Mutating an antibody Fv against an archaeal DUF59 domain-containing protein

The target was a DUF59 domain-containing protein from Archaea: MSRKKRDYAARNLARILKERTDPHGYPMNDEGIVRRLTISDEGDVKMWLKPKMAHCPCCLHDMLLLKEEIGSQRGVSSVKFKIVDIPGSEEWDAALS

The starting Fv, numbered sequentially along its heavy (H:) and light (L:) chains, was: VH: EVQLVESGGGLVQPGGSLRLSCAASGFTFSDYSMNWVRQAPGKGLEWVSYISRKSEYIYYADSVKGRFTISRDNAKNSLYLQMNSLRAEDTAVYYCARIELPILPFGALDHWGQGTLVTVSS VL: DIQLTQSPSSLSASVGDRVTITCQASQDIEEFLNWYQQKPGKAPKLLIYDASYLQTGVPSRFSGSGSGTDFTFTISSLQPEDIATYYCQQSYGYNVTTFGGGTKVEIK

A model of the two together, with the target as the first chain:
């Protein structure tokens, strides 16, 4: 069932974020990073993220790796990131698309 | 099955105190942000308080700020609401409710307890 | 704070009727609006999350639509068990959530 797919995606997402740190050692399960989240019954994941640092090329690269890791998980059909609440968010969005 | 069970409601005089508890089972409690929502008799739903997964972020409705304290004990799968300086307008059924997805700071409230009644009256 | 205005405050309809309830936000909240059903003496039950997605186990006669400031909740064919009060709730705010005033639905 399609709901089962959403449940798998949500659990895998939570596990990945609990276990991961950014390049500066900040935990990815920090309660200020994931600002919004939607997961469709088809496994389409959309995440609104606030980076800890507004200008951080290594952080941007790490988010590309994160996106790929999430995209490989059971229950996930697609991943879209939207960067929010920092200057230059559109440049980040372009790089993460 | 996800379950949330509130307890600790009762009759209390104005100015009194009461502590509500919410026992959680059937899910990984520490992964979810939690809320208290209340409903006065015959009235609509009013959000009361929020606590994040690790208690790093705590918010209150203006009507209860300074009088109520939300807390959680993740080792005991329990959520609490300490209510002090109670007033007649705090009379309500108090629900605990879970944010719908793990890690998500705010969202829909996908599971609710059955509520516990607090009556503040002389 | 983000105010939610539900309309109507109450309505009465016949079994089989299409019922429509609206919720208007005081600012753009994107799609982050949720709908709840509350039967007398019971806790609220989530029906619709993120404007249009049906919660597991909810009958398909319930639906939601909208984004921005104007949202609609629809029961395509009202059933006797749908007697309840319906609430919208915004989950856009990071530190405050709010509920609409509720819409009481009765059967004629």
């Amino acid at each position: 069932m399609s709901r089962k797919k959403r449940d798998y995606a949500a659990r895998n997402l939570a596990r990945i974020l609990k276990e991961r740190t950014d390049p500066h050692g900040y935990p990815m399960n920090d309660e200020g990073i994931v600002r919004r989240l939607t997961i469709s019954d088809e496994g389409d994941v959309k995440m609104w993220l606030k980076p800890k640092m507004a200008h951080c090329p290594c952080c941007l690269h790490d988010m590309l790796l994160l996106k790929e890791e999430i995209g490989s998980q059971r229950g996930v059909s697609s991943v879209k990131f939207k960067i929010v609440d920092i200057p230059g968010s559109e440049e980040w969005d372009a790089a993460l698309s | 099955e996800v379950q949330l069970v509130e307890s600790g409601g009762g009759l209390v005089q104005p100015g009194g105190s009461l502590r509500l508890s919410c026992a959680a089972s059937g899910f990984t409690f520490s992964d979810y942000s939690m809320n208290w929502v209340r409903q006065a008799p015959g009235k609509g739903l009013e959000w009361v308080s929020y606590i994040s997964r690790k208690s790093e972020y705590i918010y209150y409705a203006d009507s209860v700020k300074g009088r109520f304290t939300i807390s959680r004990d993740n080792a005991k799968n329990s959520l609490y609401l300490q209510m002090n300086s109670l007033r007649a307008e705090d009379t309500a059924v108090y629900y605990c409710a879970r944010i719908e997805l793990p890690i998500l700071p705010f969202g829909a409230l996908d599971h609710w307890g059955q509520g516990t009644l607090v009556t503040v009256s002389s | 704070d983000i105010q939610l205005t539900q309309s109507p405050s109450s309505l009465s309809a016949s079994v089989g009727d299409r019922v429509t309830i609206t919720c208007q936000a005081s600012q753009d909240i994107e799609e982050f609006l949720n709908w709840y059903q509350q039967k007398p003496g019971k806790a609220p039950k989530l029906l619709i999350y993120d404007a249009s997605y049906l919660q597991t186990g909810v009958p398909s006669r319930f639906s939601g639509s909208g984004s921005g400031t104007d949202f609609t909740f629809t029961i395509s064919s009202l059933q006797p068990e749908d007697i309840a009060t319906y609430y919208c709730q915004q989950s856009y705010g990071y530190n405050v959530t709010t509920f609409g005033g509720g819409t009481k639905v009765e059967i004629k």

All structures and changes in binding described here were computed, not measured.

Following H:E56D + L:Y94R, the target was predicted to be bound better than by the starting Fv. In CDR-H2, the shorter H:Asp56 stopped packing against the target's Glu31, although the two acids stayed close. In CDR-L3, L:Tyr94 had rested on target Arg35 and Arg36, whereas L:Arg94 put a positive charge near Arg35. These contacts did not explain the gain. The mutant became the working design.

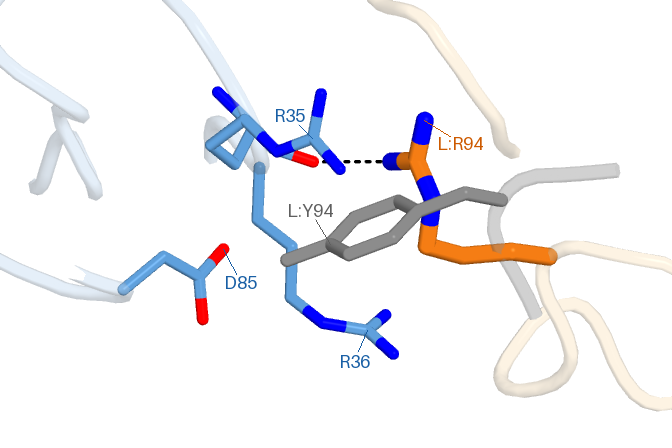
L:Y94R near target Arg35, Arg36 and Asp85, with the old side chain gray, the new one orange and target residues blue. The close-ups each come from a single predicted structure, whose polar contacts are dashed; some don't hold up in repeat predictions, and the text doesn't count them.

Binding was evaluated for H:K54R + L:Y49E + L:Y53K, which greatly hurt it in the prediction. H:Lys54 had packed against target Glu31 and hydrogen-bonded to it through the backbone. Framework residue L:Tyr49 had engaged target Arg6 and Asp41, and L:Tyr53 of CDR-L2 had covered target Ser40. The mutant could not be placed reliably, so its contacts were unknown.

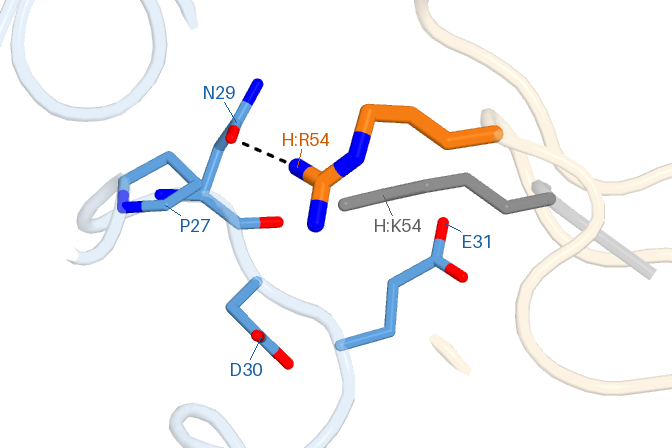
H:K54R near target Asn29, Asp30 and Glu31.

Predicted binding after L:F32K + L:D50Y + L:Y92W deteriorated sharply. L:Phe32 of CDR-L1 and L:Tyr92 of CDR-L3 had both lain against target Arg36, while L:Asp50 only grazed target Thr38. No dependable pose emerged. Lysine in place of an aromatic ring may have repelled the arginine, and the two bulkier replacements may have lacked room.

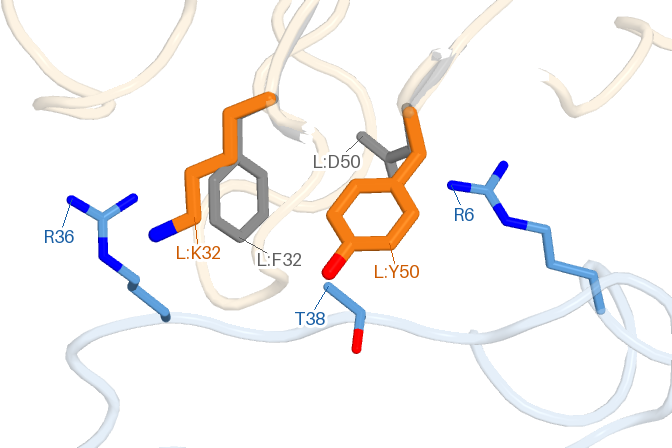
L:F32K + L:D50Y laid onto the earlier pose, beside target Arg6, Arg36 and Thr38.

With H:I103F + L:Y53T, the target was expected to be bound far worse than by the working design. H:Ile103 of CDR-H3 had fitted against the target's helical Ala14 and Leu17. A rigid ring might have crowded that hydrophobic patch, and threonine might have fallen short of target Ser40, but the pose was too uncertain to tell.

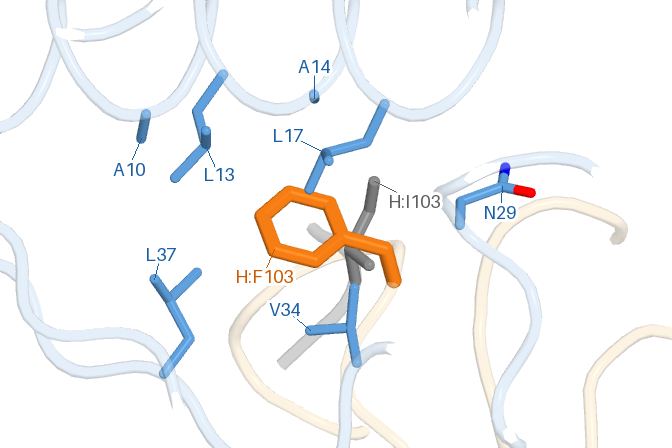
H:I103F near target Ala14, Leu17 and Val34.

Evaluation of H:Y57R + H:L101Y + L:Y92F showed a large loss of modelled binding. The original residues had packed at separate sites on the target: H:Tyr57 on Glu31, H:Leu101 on Arg6, Ala10 and Ile39, and L:Tyr92 on Arg36. Although arginine offered a charge opposite to that of Glu31, no credible complex resulted.

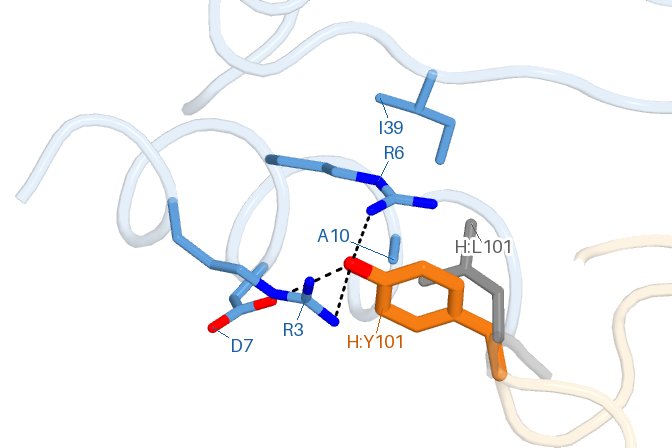
H:L101Y near target Arg6, Ala10 and Ile39.

Computed binding after H:P105Y + L:Y49A fell steeply. H:Pro105 had sat against Arg35 on a target strand, and proline's restricted backbone may also have shaped CDR-H3. Alanine could not reproduce the hydrogen bond from L:Tyr49 to target Asp41. The mutant's position remained unresolved.

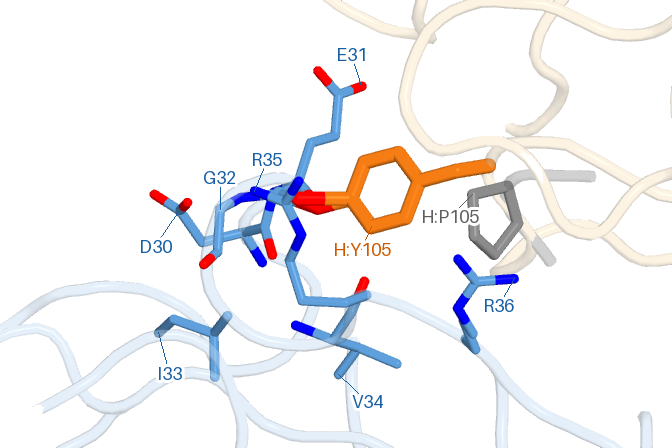
H:P105Y near target Val34, Arg35 and Arg36.

Following H:R53K + L:Y53S, the target was predicted to be bound much more weakly. H:Arg53 had formed a salt bridge and a backbone hydrogen bond with target Glu31, and had hydrogen-bonded to the backbone of target Asn29. H:Lys53 merely brushed Asn29, and its neighbours H:Ser52 and H:Lys54 lost Glu31. Positive charge alone therefore seemed insufficient without arginine's reach and branched hydrogen-bonding group. L:Ser53 also lost the contact with target Ser40, which may have contributed.

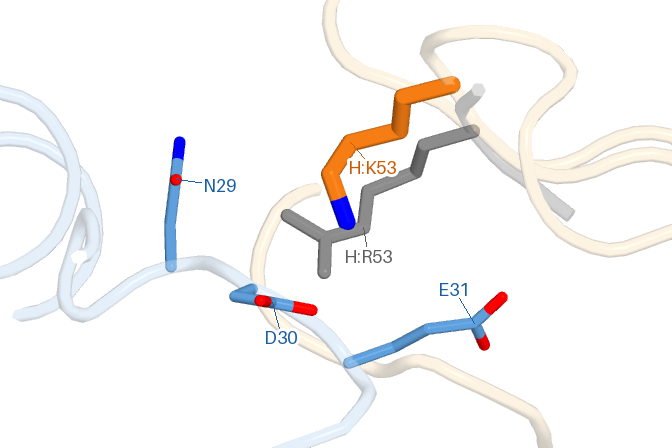
H:R53K beside target Asn29, Asp30 and Glu31.

When H:R53S + H:E100I + L:L54N was evaluated, predicted binding suffered badly. The mutations removed the charges that paired H:Arg53 with target Glu31 and H:Glu100 with target Arg6. They also replaced L:Leu54, which had a backbone hydrogen bond with target Lys4. Losing the salt bridges was a plausible cause, though no trustworthy pose was available to confirm it.

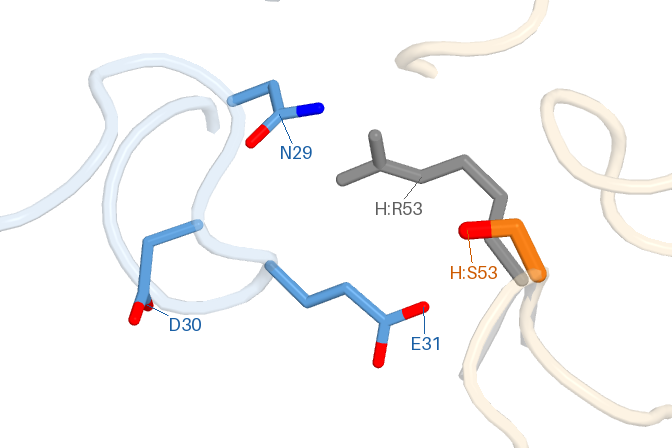
H:R53S laid onto the earlier pose, beside target Asn29, Asp30 and Glu31.

Modelled binding after L:D50P + L:Y92F declined. L:Phe92 kept both the packing and the backbone hydrogen bond with target Arg36, so these did not require the tyrosine hydroxyl. L:Pro50 made no stable target contact, and the adjacent L:Tyr49 lost its hydrogen bond to target Asp41. Proline may have distorted the start of CDR-L2.

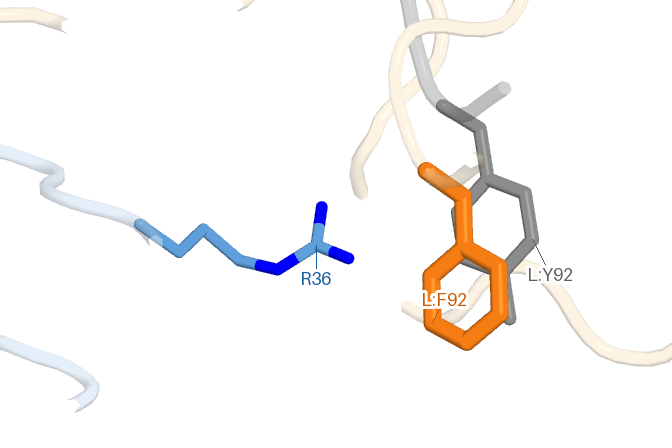
L:Y92F beside target Arg36.

With H:P105T + L:Y53T + L:T56A, the target was expected to be bound far less well. Besides replacing the rings that lay on target Arg35 and Ser40, this mutant removed the hydroxyl of L:Thr56, a residue that had hydrogen-bonded to target Lys4. Its placement was doubtful, and no single mutation could be blamed.

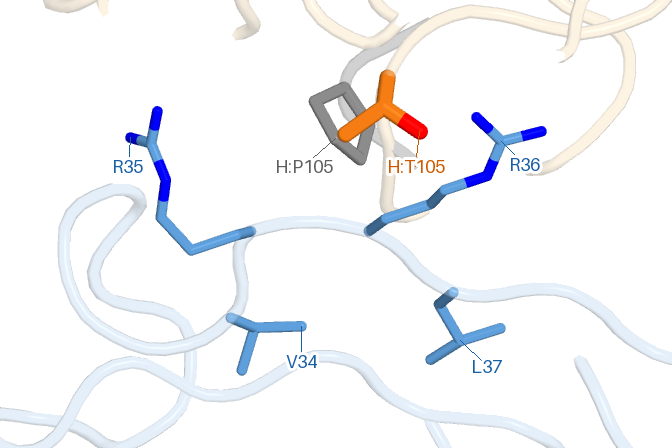
H:P105T near target Val34, Arg35, Arg36 and Leu37.

Binding was computed for L:S91E + L:Y92Q, which weakened it. Like the serine before it, L:Glu91 hardly reached target Arg36, and it formed no salt bridge. L:Gln92 gave up the tyrosine's packing and backbone hydrogen bond there. An aromatic ring apparently suited this arginine better than a flexible polar side chain.

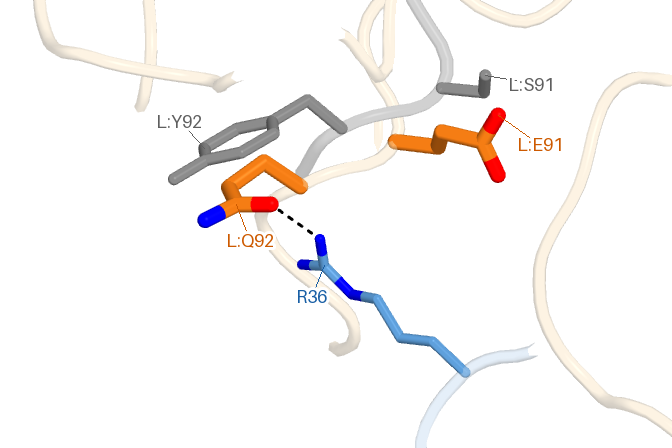
L:S91E + L:Y92Q beside target Arg36.

Predicted binding after H:T28R + H:R53Q worsened. In CDR-H1, H:Thr28 had only skirted target Lys18, and H:Arg28 brought a like charge close to it. Neutral H:Gln53 kept just a faint contact with target Glu31, and H:Ser52 and H:Lys54 again lost that residue. H:Tyr50 gained a hydrogen bond and packing with Glu31, seemingly too little to compensate.

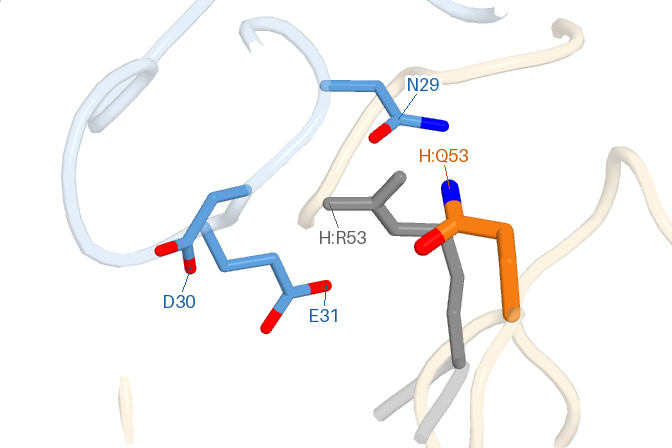
H:R53Q beside target Asn29, Asp30 and Glu31.

Following H:S52T + H:R53K + L:Y49F, the target was predicted to be bound far worse. Each change was conservative, but each altered a hydrogen-bonding residue: H:Ser52 and H:Arg53 at target Glu31, and L:Tyr49 at target Asp41. No convincing pose was found, consistent with these sites needing precise polar geometry.

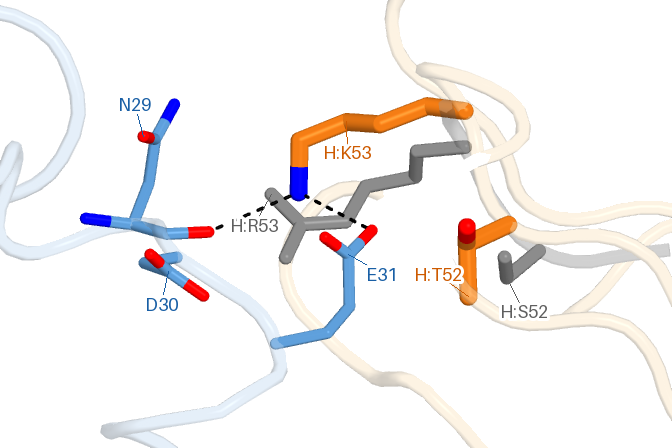
H:S52T + H:R53K near target Asn29, Asp30 and Glu31.

On evaluation, H:L101Y + L:Y49R hurt modelled binding. H:Tyr101 gained a hydrogen bond to target Arg6 but lost the leucine's packing on target Ile39, and H:Pro102 came away from target Ala10. L:Arg49 made a salt bridge with target Asp41 while placing its charge beside Arg6. The new polar bonds probably did not offset the repulsion and lost packing.

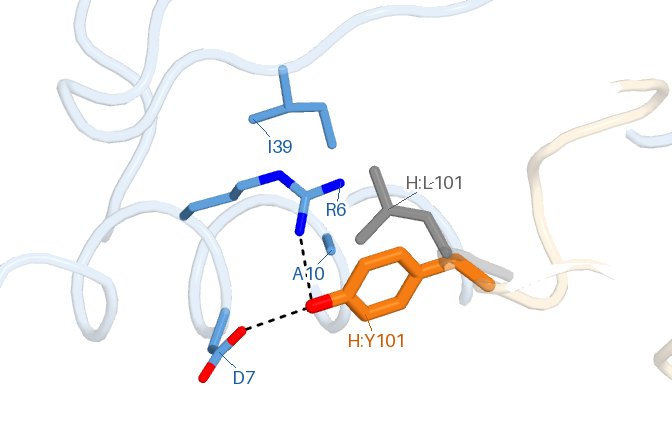
H:L101Y near target Arg6, Ala10 and Ile39.

Computed binding after H:S30Q + H:Y57K + H:L101Y dropped greatly. The Fv adopted a different pose, in which H:Tyr101 lay against target Ala14, Leu17, Asn29 and Leu37 instead of the leucine's former site. H:Lys57 lost the tyrosine's packing on target Glu31, and H:Gln30, like the serine it replaced, made no lasting contact.

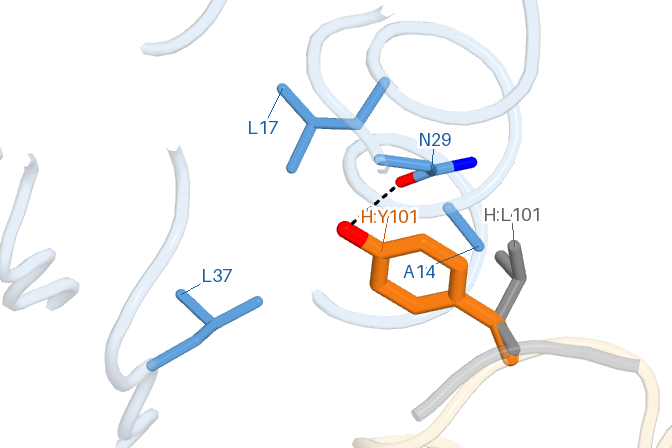
H:L101Y near target Ala14, Leu17, Asn29 and Leu37, with the old binder laid onto the new pose.

With H:S52E + H:L104W, the target was expected to be bound much more poorly. H:Ser52 had hydrogen-bonded to target Glu31, which a glutamate would tend to repel. H:Leu104 had packed on target Leu37, where tryptophan may have been too large. Both explanations remained tentative because the pose was unreliable.

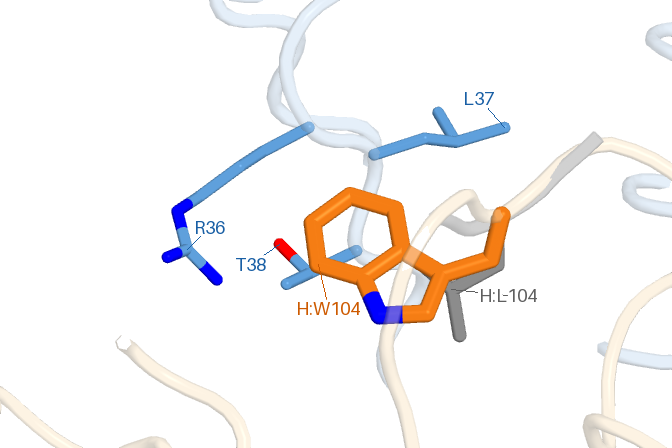
H:L104W near target Arg36, Leu37 and Thr38.

Binding was evaluated for H:D56E + H:L104A + L:V96T, which greatly helped it in the prediction. The restored H:Glu56 gained a backbone hydrogen bond with target Glu31, despite lying near the like charges of Glu31 and Asp30. H:Ala104 still packed on target Leu37, and its neighbours H:Ile103 and H:Pro105 gained target Val34 and Arg36, respectively. The smaller side chain may have let CDR-H3 settle closer, although no mutant tested it alone. H:Asp31 also gained packing on target Lys18, while L:Tyr92 lost its packing on Arg36. Neither valine nor threonine at L:96 held a target contact. This mutant became the working design.

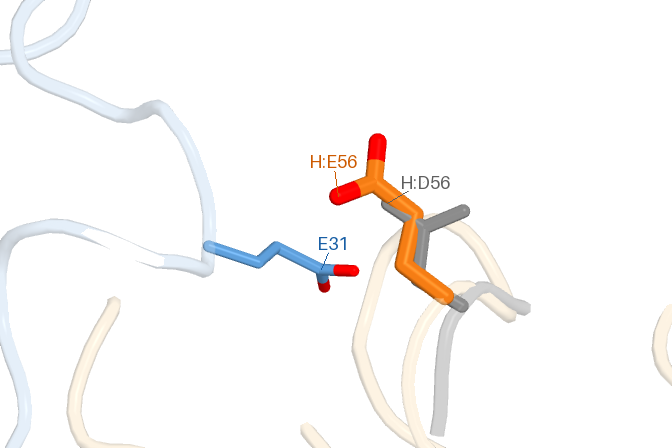
H:D56E beside target Glu31.

Predicted binding after H:S52G + H:A104L + L:N95S deteriorated greatly. Lacking a hydroxyl, H:Gly52 lost the hydrogen bond to target Glu31, and H:Lys54 and H:Glu56 also lost interactions with it. H:Leu104 reached only Leu37, the same target residue as alanine, and L:95 stayed out of steady contact. Either the loosened grip on Glu31 or the returning bulk could have explained the loss.

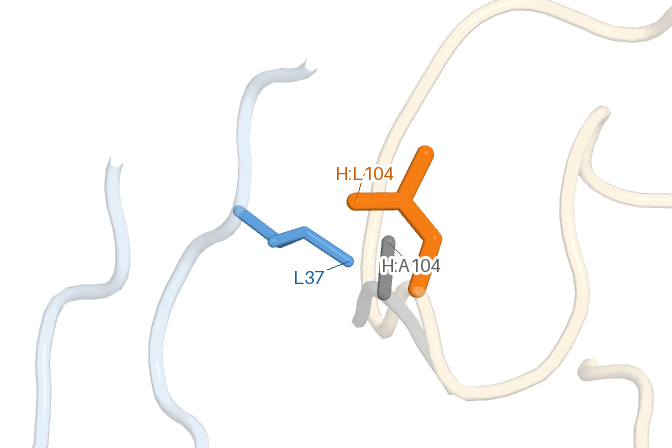
H:A104L beside target Leu37.

The best design was therefore the working design produced by H:D56E + H:L104A + L:V96T. With H:56 back to glutamate, it differed from the start by H:L104A + L:Y94R + L:V96T. It was predicted to bind far better than the start, in a confidently modelled complex where L:Arg94 formed a salt bridge with target Asp85.

Its sequence was: VH: EVQLVESGGGLVQPGGSLRLSCAASGFTFSDYSMNWVRQAPGKGLEWVSYISRKSEYIYYADSVKGRFTISRDNAKNSLYLQMNSLRAEDTAVYYCARIELPIAPFGALDHWGQGTLVTVSS VL: DIQLTQSPSSLSASVGDRVTITCQASQDIEEFLNWYQQKPGKAPKLLIYDASYLQTGVPSRFSGSGSGTDFTFTISSLQPEDIATYYCQQSYGRNTTTFGGGTKVEIK

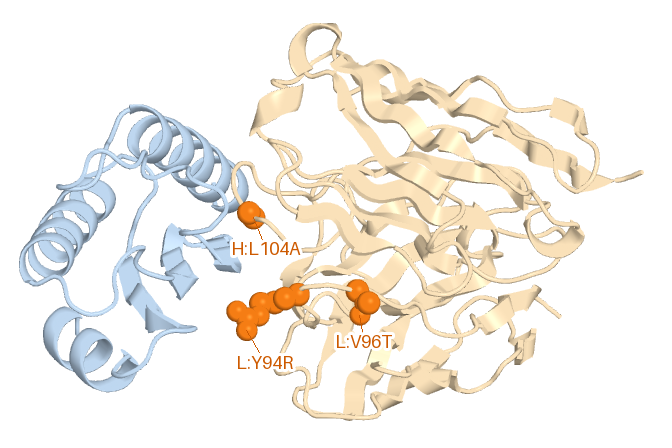
The final complex, with the target pale blue, the binder pale orange and side chains differing from the start as orange spheres.

The predictions favored a precise polar grip on the target's Asn29 and Glu31, with a small hydroxyl at H:52, arginine at H:53, and H:Lys54 and H:Tyr57 packed alongside. Against target Ala10, Ala14, Leu17, Val34 and Leu37, they favored compact hydrophobic CDR-H3 residues: H:Leu101, H:Pro102, H:Ile103 and a small H:Ala104, followed by H:Pro105 on Arg35 and Arg36. Acids at H:31 and H:100 suited target Lys18 and Arg6. Aromatic residues were favored at L:32 and L:92 by target Arg36, with tyrosines at L:49 for Arg6 and Asp41 and at L:53 for Ser40.

The predictions disfavored replacing H:Arg53, even with lysine, putting larger aromatics into CDR-H3, removing the light-chain rings at L:32, L:49, L:53 or L:92, and adding positive charge beside target Arg6 or Lys18. Because every mutant combined mutations, these preferences were inferences rather than isolated effects.